Our target is the bacterial transcriptional repressor SdpR: MTLKQRTAVFKALGHPARLRIVEALDGGERCVQDLVQIAGLGWSTVSRHLSVLKQAGVLDDEKRGQQVFYRVKLPCLSELTRCLDRPSSRRSSCGTEGCSTGRRRD

And we started from this 74-residue minibinder: SLRERFAYFAERIENPEHRAAFRRGADELIRNAERDGEPIEDEQAVKFVVEALYYELGEAAYEEADAVRRDYFQ

A model of the two together, with the target as the first chain:
């Protein structure tokens, strides 16, 4: 992945609705109807966001009959979102680092 | 402007229910794109609203609006 491609991914993720869509797909693929309900936006706006995410290489789509399903194309994004939710404990006194010094015995 | 483009486009949709839904979807798309500061190319914007008609009203609405889109941008 080139620097330009990496930048496009971050720009695509830099929107609350697009991030919510990507997070909703963390557990597997979803149809457009589900994503519209999750995003709480109009159909045309969700279509715009899905197009942005697809063009950036974040999502893939597949037509199954009359429905279109979306999935995360970049499986590493789950790790990224988890990292943001769980700040590094390397330089802070969280429970994980306290385990090596016996702090958790309390 | 994109608003003028949508107004012109909507007038070519003959079915009143399809036309009203197109106008609602277009207004919602424009408001959200303006709020986001993310410009949309005219043909792509029309495509998003036309595709939304499929999910909102079904295939007949989509087919009418998509035929107008193909004629307008072809």
């Amino acid at each position: 992945m080139t620097l330009k491609q990496r930048t496009a991914v971050f720009k695509a993720l830099g929107h609350p609705a697009r991030l919510r869509i990507v997070e909703a797909l963390d557990g597997g693929e979803r149809c457009v109807q589900d994503l519209v309900q999750i995003a709480g936006l109009g159909w045309s706006t969700v279509s715009r966001h899905l197009s942005v995410l697809k063009q950036a290489g974040v999502l893939d789509d597949e037509k199954r009959g009359q429905q279109v399903f979306y999935r995360v194309k970049l499986p590493c994004l789950s790790e990224l979102t988890r990292c943001l939710d769980r700040p590094s404990s390397r330089r802070s006194s969280c429970g994980t680092e306290g385990c090596s010094t016996g702090r958790r015995r309390d | 402007s994109l608003r003028e483009r949508f107004a012109y486009f909507a007038e070519r949709i003959e079915n009143p229910e399809h036309r009203a839904a197109f106008r609602r979807g277009a207004d919602e798309l424009i408001r959200n794109a303006e709020r986001d500061g993310e410009p949309i190319e005219d043909e792509q914007a029309v495509k998003f609203v036309v595709e939304a008609l499929y999910y909102e009203l079904g295939e007949a609405a989509y087919e009418e609006a998509d035929a107008v889109r193909r004629d307008y941008f072809q």

The site centred on the target helix bearing W43, S44, T45 and R48. The binder lay against it with its second and third helices and the loop between them. All the shifts in binding, like the structures, were computed, not measured.

Round one was I40W, in that binder loop, where isoleucine rested against the target's R48. In the prediction, it appeared to compromise binding severely. No reliable pose emerged, perhaps because tryptophan was too bulky for the space.

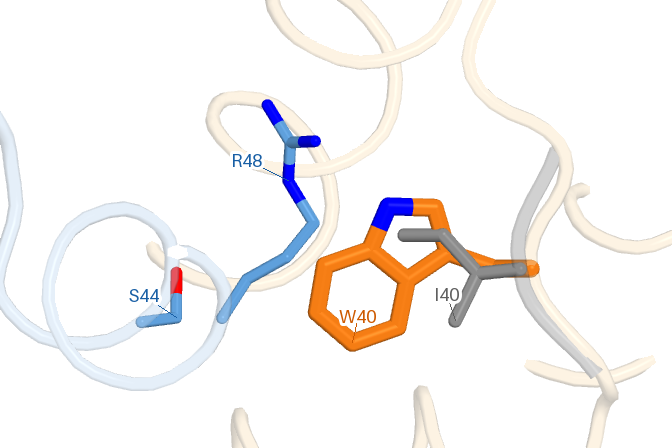
I40W overlaid on the earlier pose, with the old side chain gray, the new one orange, and target S44 and R48 blue. Throughout, dashed lines are the polar contacts of just the one model drawn; a bond that most other predictions lack is treated as absent in the text.

Round two tried I40L at the same contact with target R48. This was expected to leave binding about as it was. Leucine also leaned on R48, plausibly a like-for-like swap, and the start remained the running best.

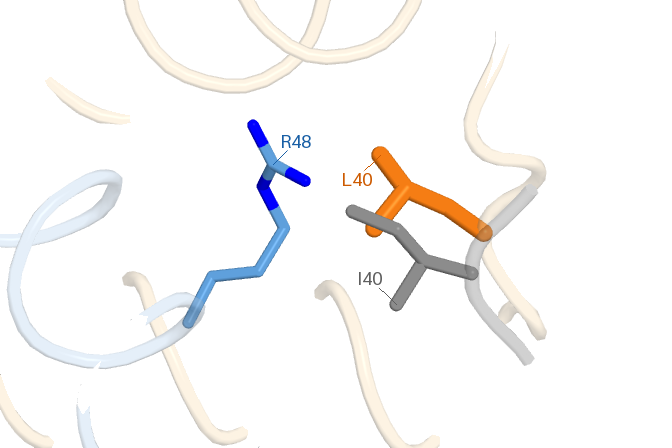
I40L beside target R48.

Round three was E28L, in the second helix, where glutamate hydrogen-bonded to the target's S44, T45 and G42 backbone. The modelled sequence bound far more loosely. It had no dependable pose, probably because a leucine side chain cannot accept those bonds.

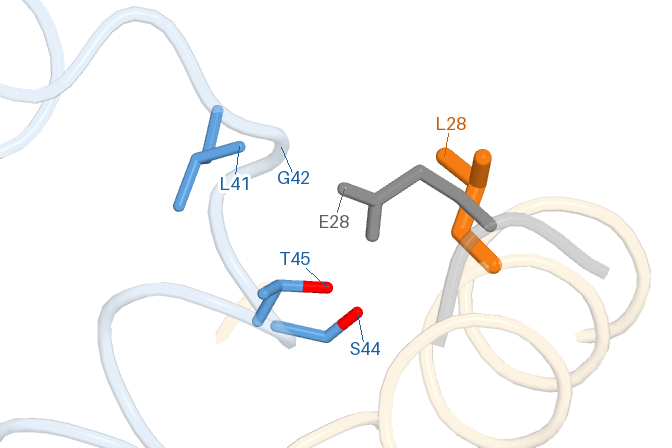
E28L with target L41, G42, S44 and T45.

Round four, F9L, changed a first-helix residue with no lasting target contact. By the calculation, it appeared to boost binding, and it became the running best. Leucine made no lasting contact either, so the contacts do not explain the gain.

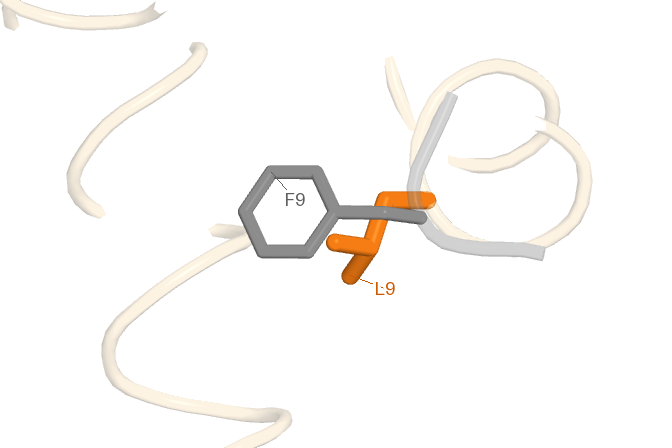
F9L, with no target residue near enough to draw.

Round five was Y55I, in the third helix, where tyrosine lay against the target's W43. It was expected to weaken binding greatly. Isoleucine still met W43, but a short, branched side chain may be a poor substitute for a broad ring.

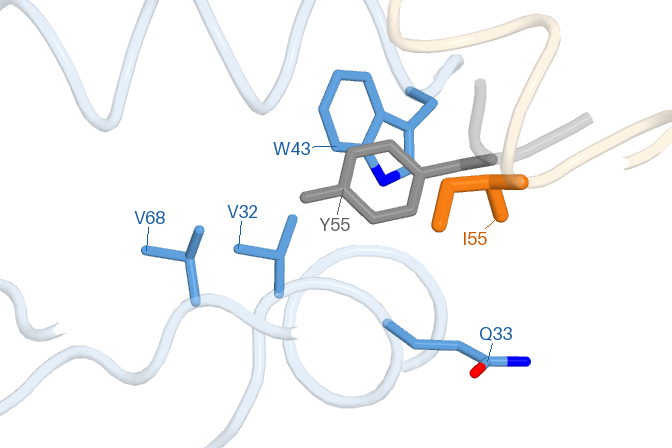
Y55I with target V32, Q33, W43 and V68.

Round six returned to I40L, beside target R48, now with F9L in place. This sequence was predicted to bind more tightly, and F9L/I40L became the running best. Leucine only grazed R48, while binder E28 gained a hydrogen bond to the target's T45 backbone and lost one to S44. Binder F48 gained a backbone hydrogen bond with target S47, and binder Y54 met target K63. The benefit may have come from this resettling, and it seemed to depend on the surrounding sequence.

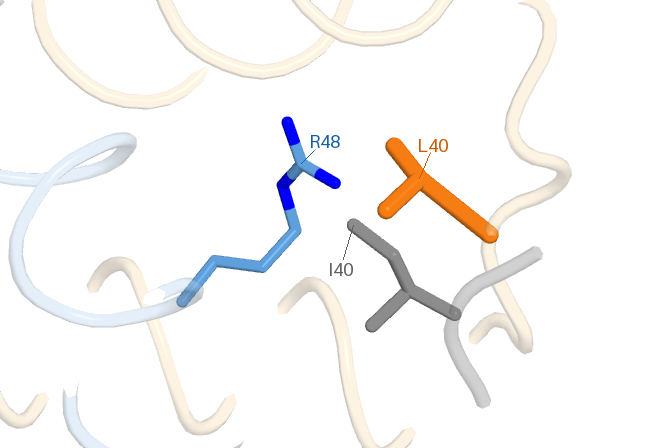
I40L next to target R48.

Round seven was A26Q, at a second-helix alanine that just brushed target S44. In the model, it appeared to compromise binding. Glutamine found no steady partner, and although contacts formed elsewhere, binder F48 lost its bond to target S47 and binder Y54 left target K63 and V68. The longer side chain may have nudged the helices.

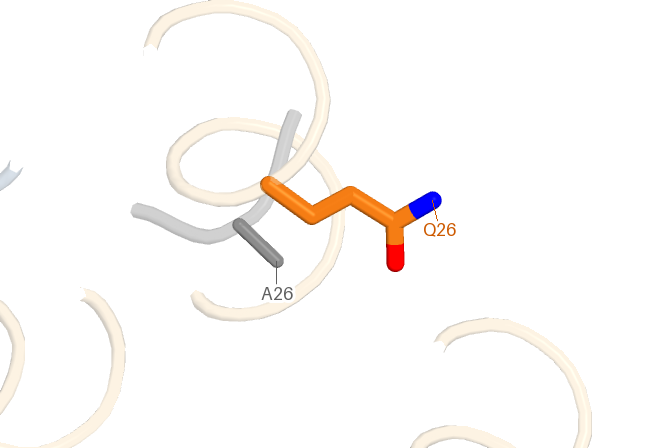
A26Q, with no target residue close enough to show.

Round eight revisited Y55I, with the tyrosine now touching the target's V32, W43, S47 and V68 and hydrogen-bonding to its Y70. The change was expected to weaken binding sharply. Isoleucine touched target V32, Q33 and W43 but missed S47, V68 and Y70, suggesting that the ring's reach and its hydroxyl mattered.

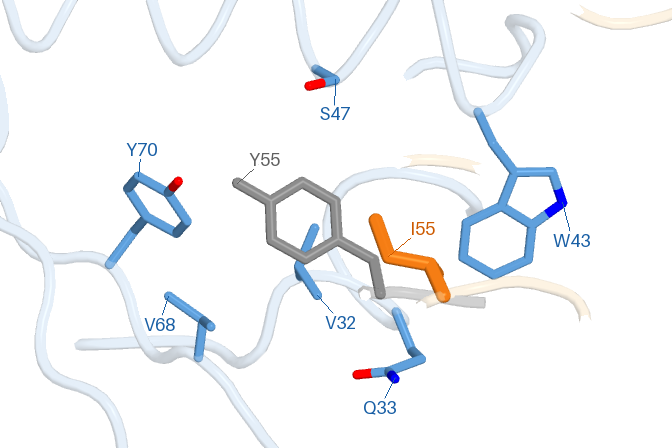
Y55I among target V32, Q33, W43, S47, V68 and Y70.

Round nine was F48D, in the third helix, where phenylalanine lay across the target's S47, R48 and S51. The computed sequence bound more tightly, making F9L/I40L/F48D the running best. Aspartate kept the contacts with S47 and R48 and hydrogen-bonded to S51. Binder Q44 also bonded to target Q55, although binder D36 lost its salt bridge to target R48. A small acid probably suited this patch of serines and arginine better than an oily ring.

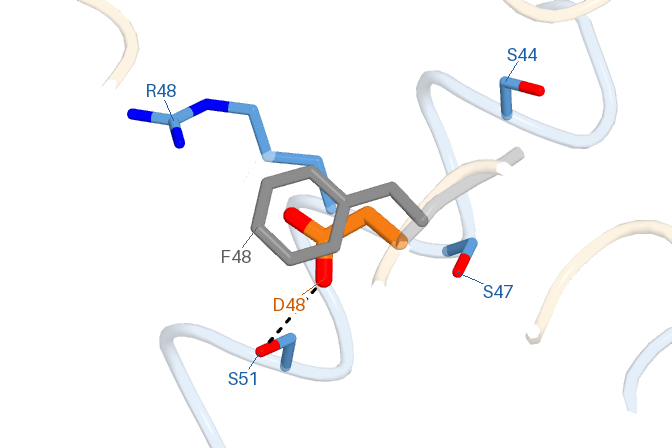
F48D with target S44, S47, R48 and S51.

Round ten, D36H, replaced a second-helix aspartate that touched and hydrogen-bonded to target H15. By the prediction, it appeared to compromise binding badly. No convincing pose was found, possibly because a largely neutral ring could not stand in for an acid.

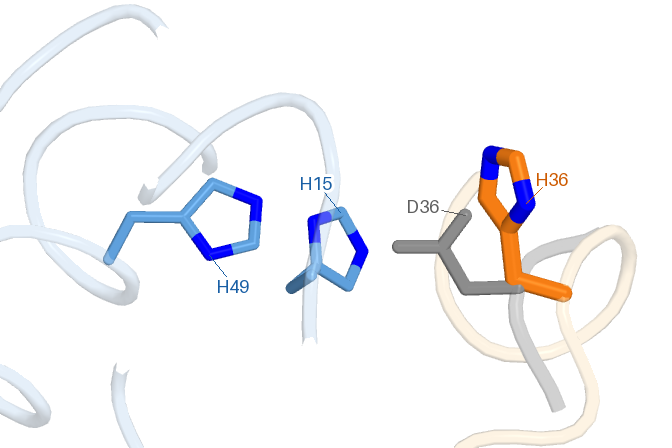
D36H overlaid on the earlier pose, near target H15 and H49.

Round eleven was A52E, where a third-helix alanine nestled against the target's W43 and S44. It was expected to weaken binding drastically. The binder could not be placed reliably, and this snug spot likely had no room for a long, charged side chain.

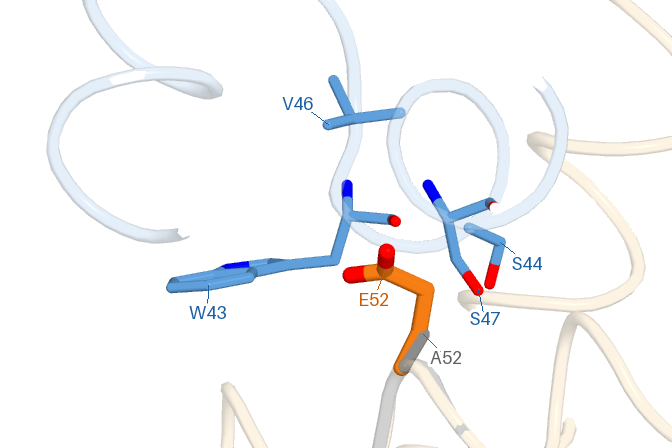
A52E overlaid on the earlier pose, with target W43, S44, V46 and S47.

Round twelve was E28K. The glutamate now touched target G42 and hydrogen-bonded to the target's S44 and T45 backbone and T45 side chain. The modelled sequence bound far more loosely. It took a different pose, with lysine merely skimming target Q37 and G40. The start of a helix exposes backbone NH groups that favor negative charge, so lysine was probably unwelcome there.

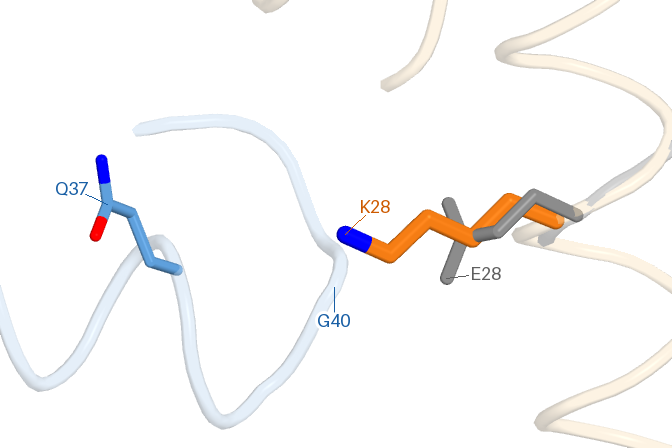
E28K with the old binder overlaid on the new pose, near target Q37 and G40.

Round thirteen tried D36N, at the aspartate bonded to target H15. In the calculation, it appeared to compromise binding severely. There was no trustworthy pose. Asparagine keeps roughly the shape but drops the charge, so this result and D36H both pointed to a need for negative charge.

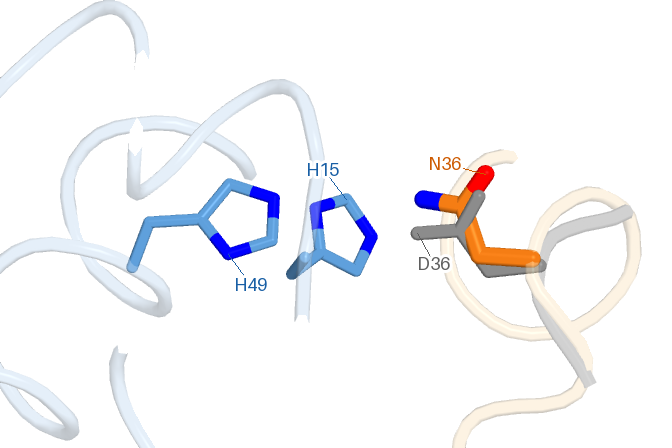
D36N overlaid on the earlier pose, near target H15 and H49.

Round fourteen was L9M, at the first-helix position with no stable target contact. It was expected to leave binding much as it was. Methionine likewise stayed off the interface, presumably serving as a similar hydrophobic filler, and the running best kept leucine.

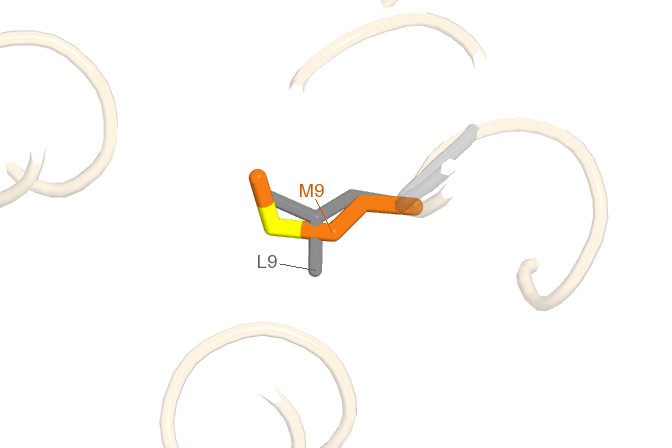
L9M, with no target residue within drawing distance.

Round fifteen, V49W, changed a third-helix valine that lightly touched target S44. The sequence was predicted to bind much more loosely. It found no credible pose, perhaps because the large ring held the two surfaces apart.

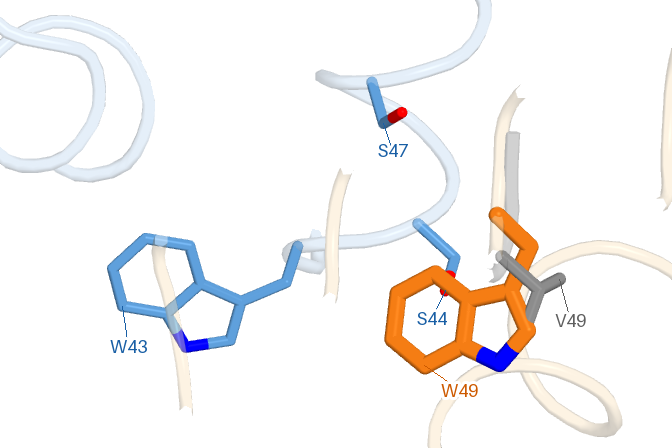
V49W overlaid on the earlier pose, with target W43, S44 and S47.

Round sixteen was E28D, shortening the acid that met the target's G42, S44 and T45. In the model, it appeared to be roughly neutral, and the running best kept glutamate. Aspartate still touched G42 and bonded to T45's backbone and side chain, while binder N32 gained a hydrogen bond to target T45. Keeping the carboxylate seemed to be enough.

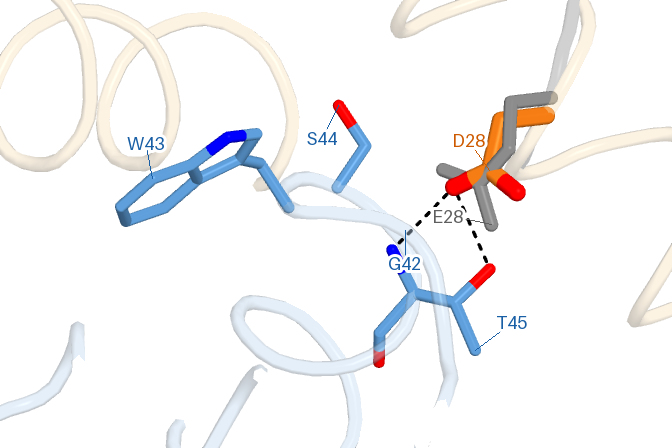
E28D with target G42, W43, S44 and T45.

Round seventeen was L29H, where a second-helix leucine pressed against target S44 and R48. It was expected to weaken binding greatly. Histidine scarcely reached either, and binder E28 lost its bond to the target's T45 backbone. A flat, polar ring probably could not reproduce leucine's fit.

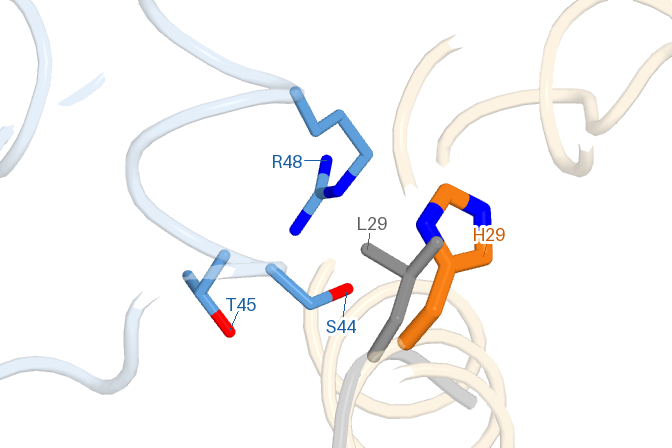
L29H with target S44, T45 and R48.

Round eighteen, E28N, put an amide where glutamate held the target's S44 and T45. The computed sequence bound far more loosely. No reliable pose emerged. Since the similarly sized aspartate was tolerated, the missing charge was the likely cause.

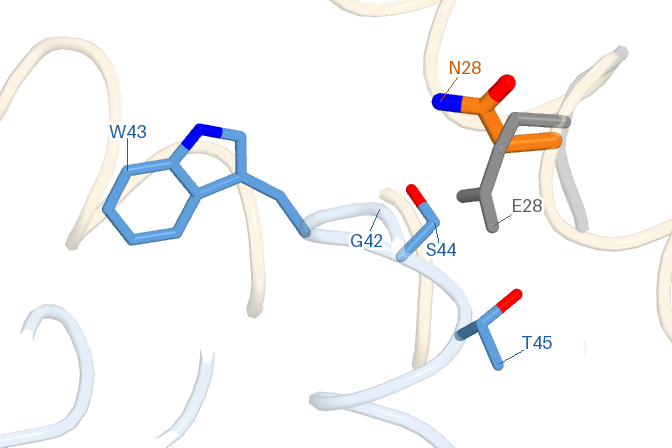
E28N overlaid on the earlier pose, with target G42, W43, S44 and T45.

The best design overall carried F9L/I40L/F48D and was predicted to bind far better than the start, with a confidently modelled interface: SLRERFAYLAERIENPEHRAAFRRGADELIRNAERDGEPLEDEQAVKDVVEALYYELGEAAYEEADAVRRDYFQ

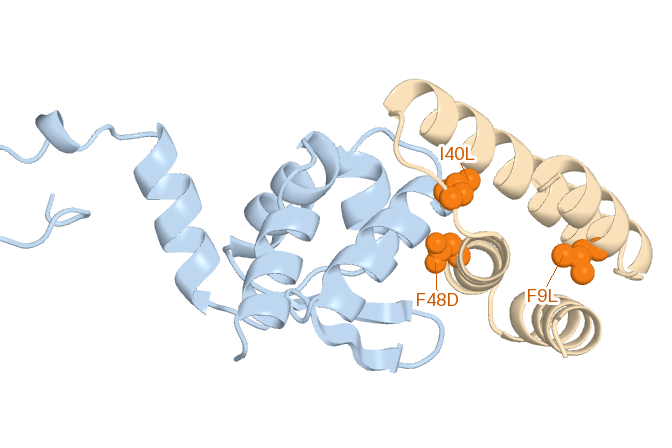
The whole final complex, target pale blue and binder pale orange, with the F9L/I40L/F48D side chains as orange spheres.

So what does this target want from a binder? The predictions favor acids at three binder positions: glutamate or aspartate at 28, facing the start of the target helix; aspartate at 36, beside target H15; and aspartate at 48, among target S47, R48 and S51. Binder E38 also formed salt bridges with target R18 and R48, though it was never varied.

Around those acids, the predictions favor a close fit: leucine at binder positions 29 and 40 against target R48, alanine at 52 against target W43, and tyrosine at 55 reaching to target Y70. Away from the interface, they prefer leucine or methionine to phenylalanine at 9. And they argue against removing the binder's negative charge at 28 or 36, putting histidine at 29 or isoleucine at 55, or crowding 26, 40, 49 or 52 with larger side chains.